# Shaping a minibinder against a bacterial carbonic anhydrase

The surface we are looking at lies toward the C-terminal end of a bacterial carbonic anhydrase. It takes in one face of a helix, a neighboring strand and the tail of the chain, with hydrophobic side chains flanked by acidic ones. A 65-residue minibinder covers it, using mainly its first helix and part of its third.

Here is the target: MSNLQTLINRNQDFKNQFGHSDLPILPKLRTVILTCADSRVDPAHIFDLGLGDSVVIRNTGGRVTQETIDEIASYAFMSAMMDKSKGVQEPFEVVILHHTQCGAERFANPELQKALKNKTGVDVASIAIHDHEESMAEDLNRLIDAKKELPDHIIVSGSIYDVKTGGVETTINPSTLEDLRRATPNE

And here is the starting binder: MTVAEAVFLLARYIEYEKRKAKRKGLKRPDKRAIRREIRELGAKIPDPKRRRKFLRIGRKRLRAA

In silico complex, binder last:
């Protein structure tokens, strides 16, 4: 029996109790959570999310890439259009969530990077995690530098989830891209 | 100020100094200015262990600049 059948069997109770047929396409929290694809890291469990609460993007390492920037920009654009049509402005947030013992830490090994590139053609250097504070800072810089895609009003923050304790610690306090872009010299 | 925040600000300051040096036709950014920025950012990190970690990262980045 394939694992698909296991998933379908598990869905039966969810289906029988389902009461969320009218959820809107935009989330209740104007939030995108970017986190690792690691099976131990599920934002719905960590943050007690309900259906429709938040957009969740997952990749290796929970890293900011051009692909995630484009996805975030699409959601921010959609949210802004909805707000404009209703004559309101609601905050839009990006929450980066890294985690301890992340598989992307292994990608910091240059021998592994070379072997993976040679074997499969996959290049993981840009998503490797050498140090979570440094990777978080780099991800923040990538969001800040995306001036065409990401408007100034977006709020960004960074946190790390400890897979041993279940706790979340803030590593970048919430701030707008506007404030972050102004916090450094612009000559 | 967290370590990650300080690293972020330092990275942006180094890029600013690199652009400034390039406009002036210089081969390297002003390392004295970068060293001063590292000290100033580190002073804003209250926890001594986290401050020491940031300073270690900063020294590495200064050498690479």

All the structures and binding outcomes are computational estimates, and none has been measured. We compare each candidate with the template, meaning the best design so far, and a substitution is carried forward only if it scores above that template.

## 1. R61N

We begin on the binder's third helix, where R61 forms a salt bridge with the target's E134. With asparagine here, predicted binding is about the same, so the template stays. The shorter side chain hardly reaches E134, which suggests that this salt bridge is dispensable.

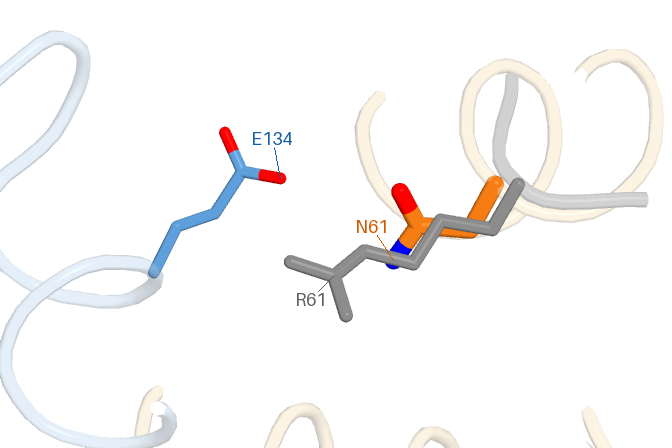
R61N beside target E134, with the old side chain in gray, the new one in orange and the target in blue. Only one of the repeated predictions is pictured each time, with dashes for its possible hydrogen bonds; the text counts only contacts that most of the models share.

## 2. E5R

On the first helix, binder E5 rests against target I172 and hydrogen-bonds to N173, including its backbone. Reversing the charge with arginine is predicted to impair binding. R5 only grazes target T171, I172, L180 and A183. The lost hydrogen bonds are the likely cost, and we keep the glutamate.

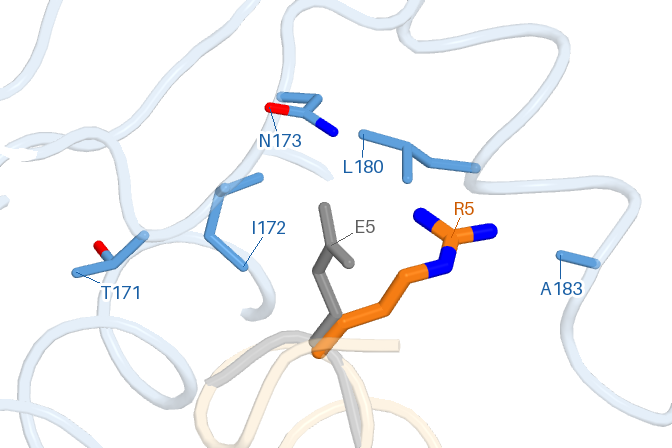
E5R with target T171, I172, N173, L180 and A183.

## 3. V3T

Binder V3 lies against target E133, and threonine swaps one of its methyl groups for a hydroxyl. The calculation has no real preference, and valine stays. T3 makes the same contact, so shape may matter more here than polarity.

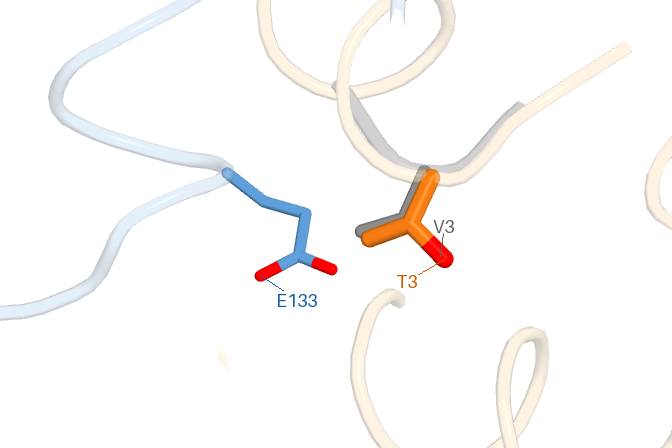
V3T next to target E133.

## 4. E15R

Farther along the first helix, E15 has no lasting contact with the target. This candidate puts arginine there, and the modelled interaction gets stronger. R15 forms salt bridges with target D145 and E187. Presumably it helps to replace a negative charge near these carboxylates with a long, positive side chain. E15R enters the template.

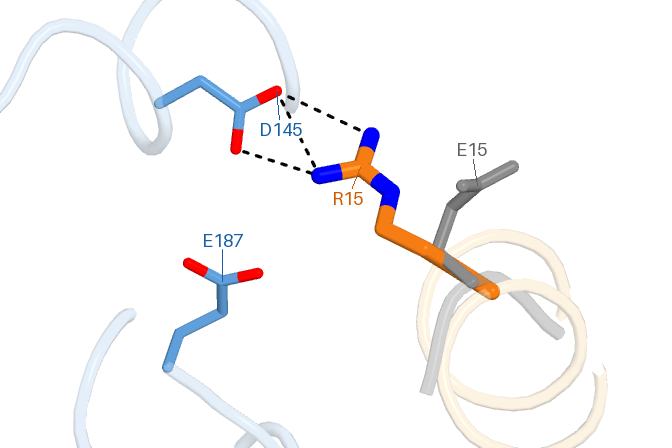
E15R with target D145 and E187.

## 5. R61M

Now binder R61, the salt-bridge partner of target E134, becomes methionine. The candidate scores below the template and is set aside. M61 finds no stable partner, and binder V7 also loses touch with E134. Since asparagine is tolerated, lost charge alone is an unlikely explanation; a nonpolar side chain may simply suit this acidic edge poorly.

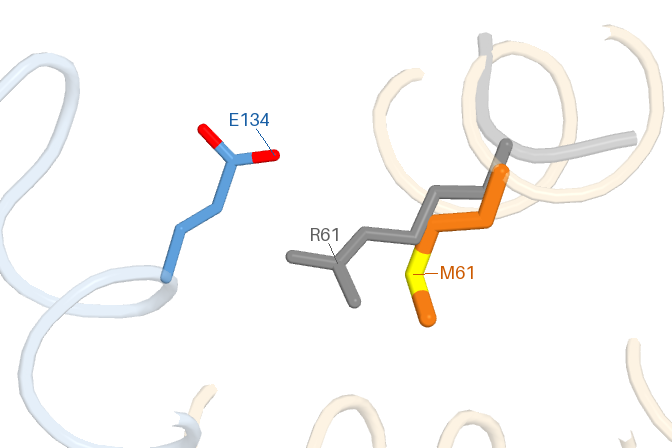
R61M near target E134.

## 6. F8M

Binder F8 sits in the middle of the interface, against target A137, L140, N141, I144 and L180. With methionine in its place, the design is predicted to bind more tightly.

M8 keeps the contacts with A137 and L140 and makes a backbone hydrogen bond with N141. Nearby, binder R12 settles against target I144, while binder A4 leaves target M136. A slimmer, flexible side chain plausibly lets the helix seat more comfortably. The template is now E15R+F8M.

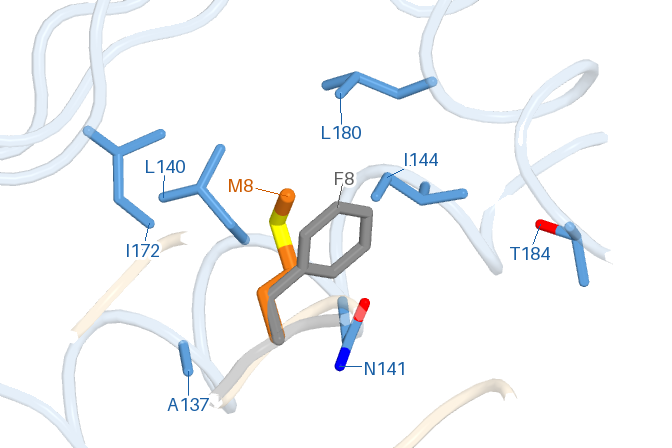
F8M among target residues including A137, L140, N141, I144 and L180.

## 7. R15Y

In this template, binder R15 pairs with target D145. Substituting tyrosine is disfavored by the calculation. Y15 makes no consistent contact with the target, which supports the idea that positive charge is what this position contributes. Arginine remains.

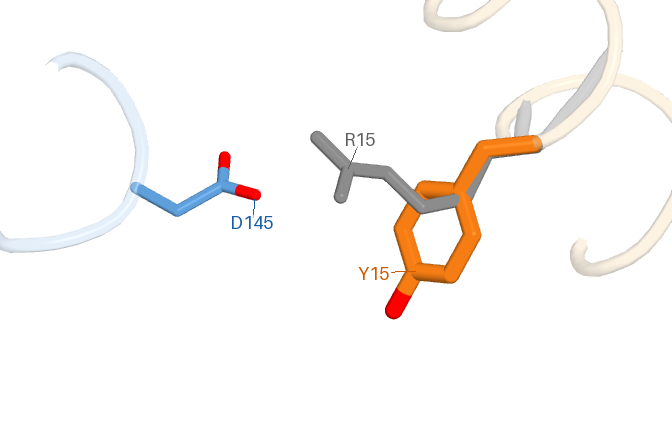
R15Y beside target D145.

## 8. A4Y

Binder A4 tucks its methyl group against target E133, T171 and I172. When it becomes tyrosine, the modelled interaction gets much weaker. Y4 keeps those neighbors and adds target H132 and M136, but binder K53 loses its salt bridge to target D131. The ring probably takes up too much room and shifts the binder, so we retain alanine.

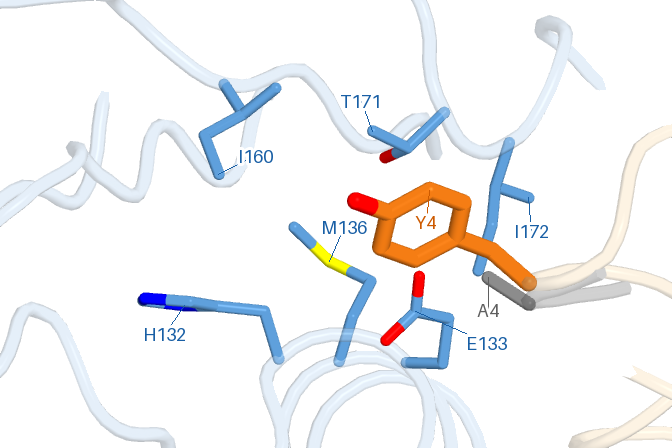
A4Y with target H132, E133, M136, I160, T171 and I172.

## 9. M8W

Binder M8 touches target A137 and L140 and has a backbone hydrogen bond with N141. Tryptophan here scores far below the template. W8 reaches target I144, L180 and T184 as well, and hydrogen-bonds to N141, but binder R12 comes away from I144. Methionine, which stays, outranks both aromatic residues, suggesting that a rigid ring crowds this site and its neighboring arginine.

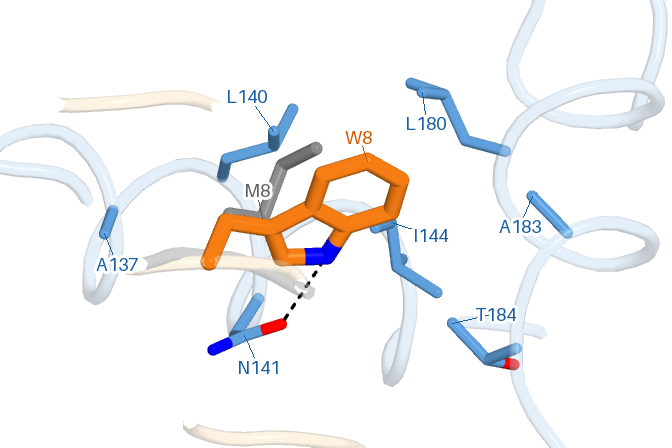
M8W among target A137, L140, N141, I144, L180, A183 and T184.

## 10. R61Y

This candidate trades binder R61, with its salt bridge to target E134, for tyrosine. Predicted binding is essentially unchanged, and so is the template. Y61 leans on E134 and hydrogen-bonds to it, while binder K60 picks up a salt bridge to the same glutamate. Taken with asparagine and methionine, this suggests that a polar group is enough at position 61.

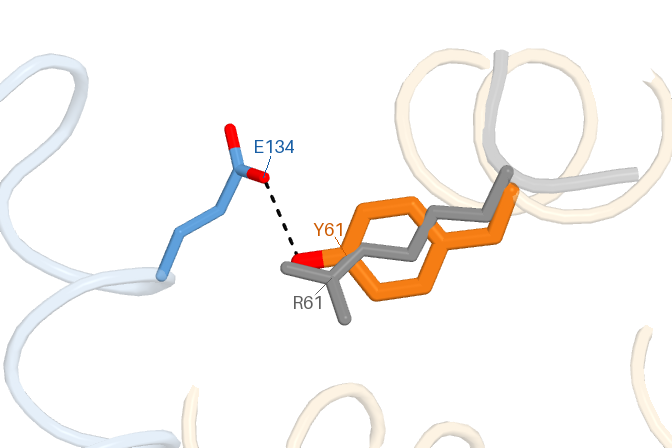
R61Y next to target E134.

## 11. A4L

Leucine now replaces binder A4, the small residue facing target E133, T171 and I172. The substitution is predicted to impair binding severely. L4 reaches target M136 and A137, but binder T2 loses its packing and hydrogen bond with target T171, and binder E5 slips off target I172. As with tyrosine, bulk appears to disturb the surrounding contacts. Alanine stays.

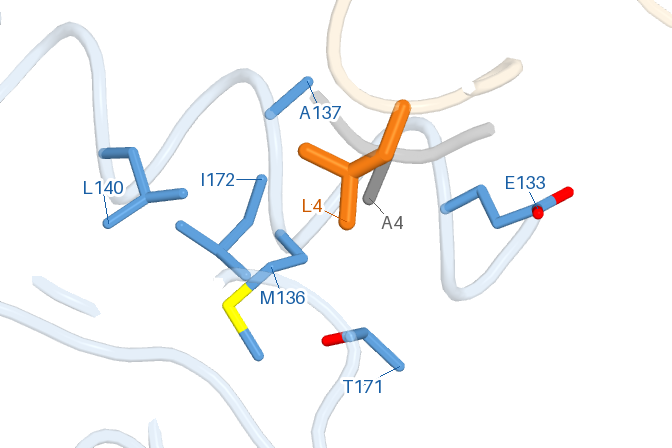
A4L with target E133, M136, A137, L140, T171 and I172.

## 12. I57R

On the third helix, binder I57 rests on target E134. With arginine there, the candidate is predicted to bind more weakly, and we keep isoleucine. R57 forms salt bridges with target D131, E133 and E134, while binder K53 loses its bridge to D131. The two positive side chains may compete, but the contacts do not clearly explain the result.

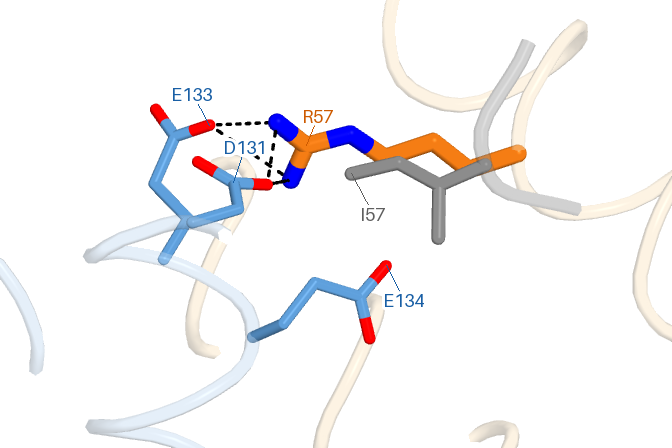
I57R with target D131, E133 and E134.

## 13. V3Y

We return to binder V3, which touches target E133, and substitute tyrosine. The calculation disfavors it, leaving valine in place. Y3 still meets E133 and adds a hydrogen bond to target E134, while binder R50 switches its salt bridge from target E169 to E133. Given that threonine is tolerated, the ring's size and this rearrangement are plausible causes.

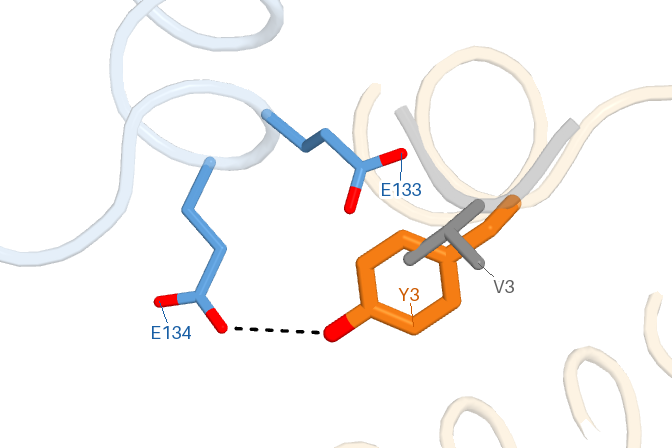
V3Y beside target E133 and E134.

## 14. Y16F

Binder Y16 lies along P185 and N186 in the target's tail, and phenylalanine removes its hydroxyl. The two designs score about level, so the substitution is not carried forward. F16 loses N186 but keeps its ring against P185, and the hydroxyl seems to add little.

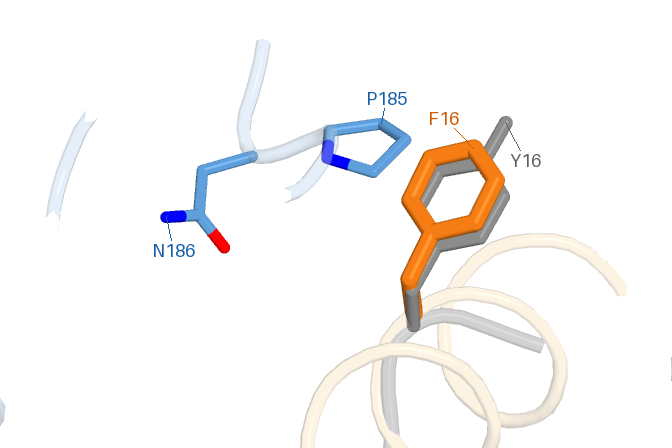
Y16F with target P185 and N186.

## 15. E5V

Here valine replaces binder E5, which contacts target I172 and hydrogen-bonds to N173. The modelled interaction becomes far weaker. V5 preserves the contact with I172, but its hydrocarbon side chain cannot make hydrogen bonds. As with arginine, losing N173 looks like the problem, and the template keeps glutamate.

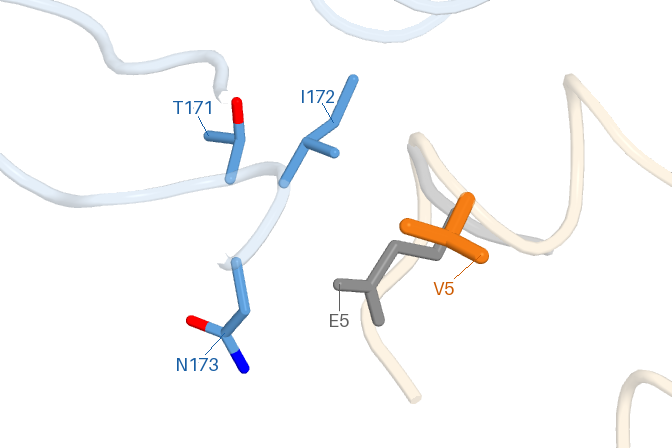
E5V with target T171, I172 and N173.

## 16. R12I

Binder R12 stretches across target N141, I144 and T184, with a hydrogen bond to N141 and a salt bridge to D145. Isoleucine in this position is strongly disfavored by the calculation. I12 touches only T184. Arginine, which we keep, apparently does two jobs, covering the surface with its long chain and reaching polar partners with its charged tip.

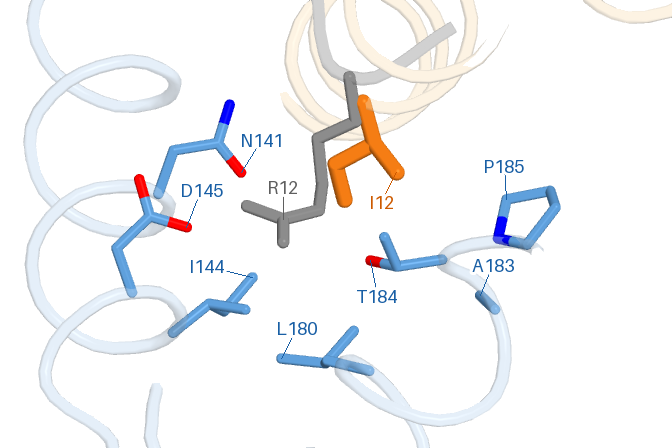
R12I among target residues including N141, I144, D145 and T184.

## 17. L9F

Binder L9 only brushes target A183. Enlarging it to phenylalanine makes no appreciable difference to predicted binding, and leucine stays. The ring does reach target L180, so there seems to be room here, though little reward for filling it.

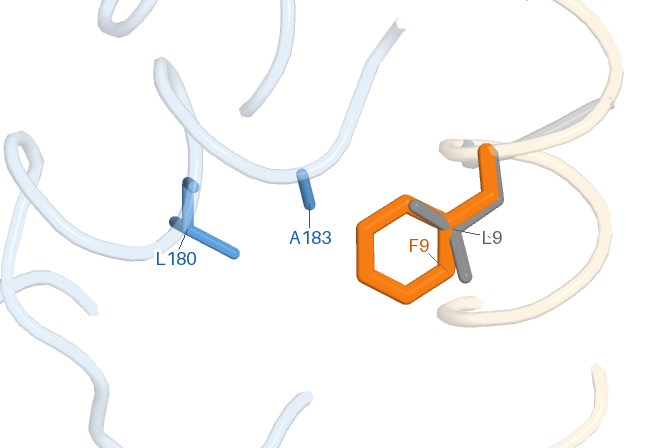
L9F near target L180 and A183.

## 18. E5Q

Glutamine is a neutral, similarly sized replacement for binder E5, the partner of target I172 and N173. This candidate scores below the template and is dropped. Q5 merely skims target T171 and I172, and the hydrogen bonds to N173 disappear. Every replacement at this position loses them, which points to a need for the carboxylate itself, a strong hydrogen-bond acceptor.

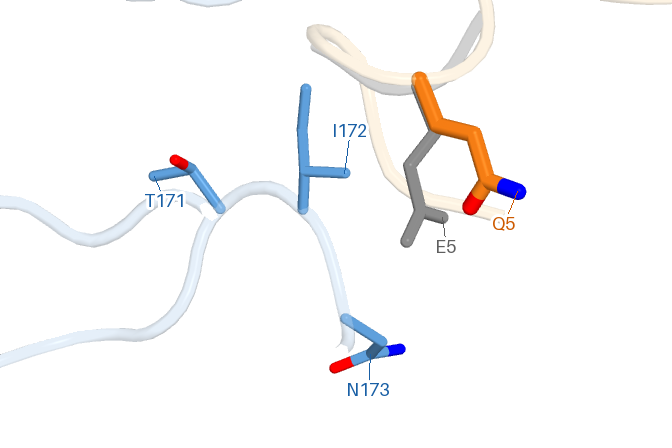
E5Q with target T171, I172 and N173.

## What this target wants from a binder

The best design in the series is E15R+F8M. It scores far above the starting binder, and its interface is predicted with confidence.

Its sequence is: MTVAEAVMLLARYIRYEKRKAKRKGLKRPDKRAIRREIRELGAKIPDPKRRRKFLRIGRKRLRAA

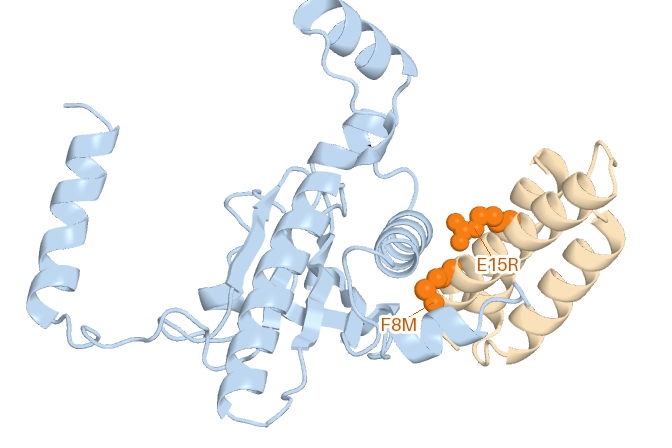
The whole final complex, with the target in pale blue, the binder in pale orange and the side chains of binder M8 and R15 as orange spheres.

The predictions favor an interface carried by the binder's first helix. Near its start, they favor a small alanine at position 4, a compact valine or threonine at 3, and a glutamate at 5 to hydrogen-bond with target N173. In the middle, they prefer flexible methionine at 8, against target A137 and L140. Farther along, they favor arginines at 12 and 15, both paired with target D145, with binder R12 also engaging target N141 and I144.

The edges are more forgiving in the calculation. Binder positions 9 and 16 accept phenylalanine, and 61 accepts the polar residues tried, though methionine is disfavored there.

What the predictions warn against is bulk at positions 3, 4 and 8, removing the charged groups at 5, 12 and 15, and adding arginine at 57, where binder K53 already serves the acidic patch. Several disfavored side chains touch more of the target than the ones they replace, so judge a new contact together with what it does to its neighbors.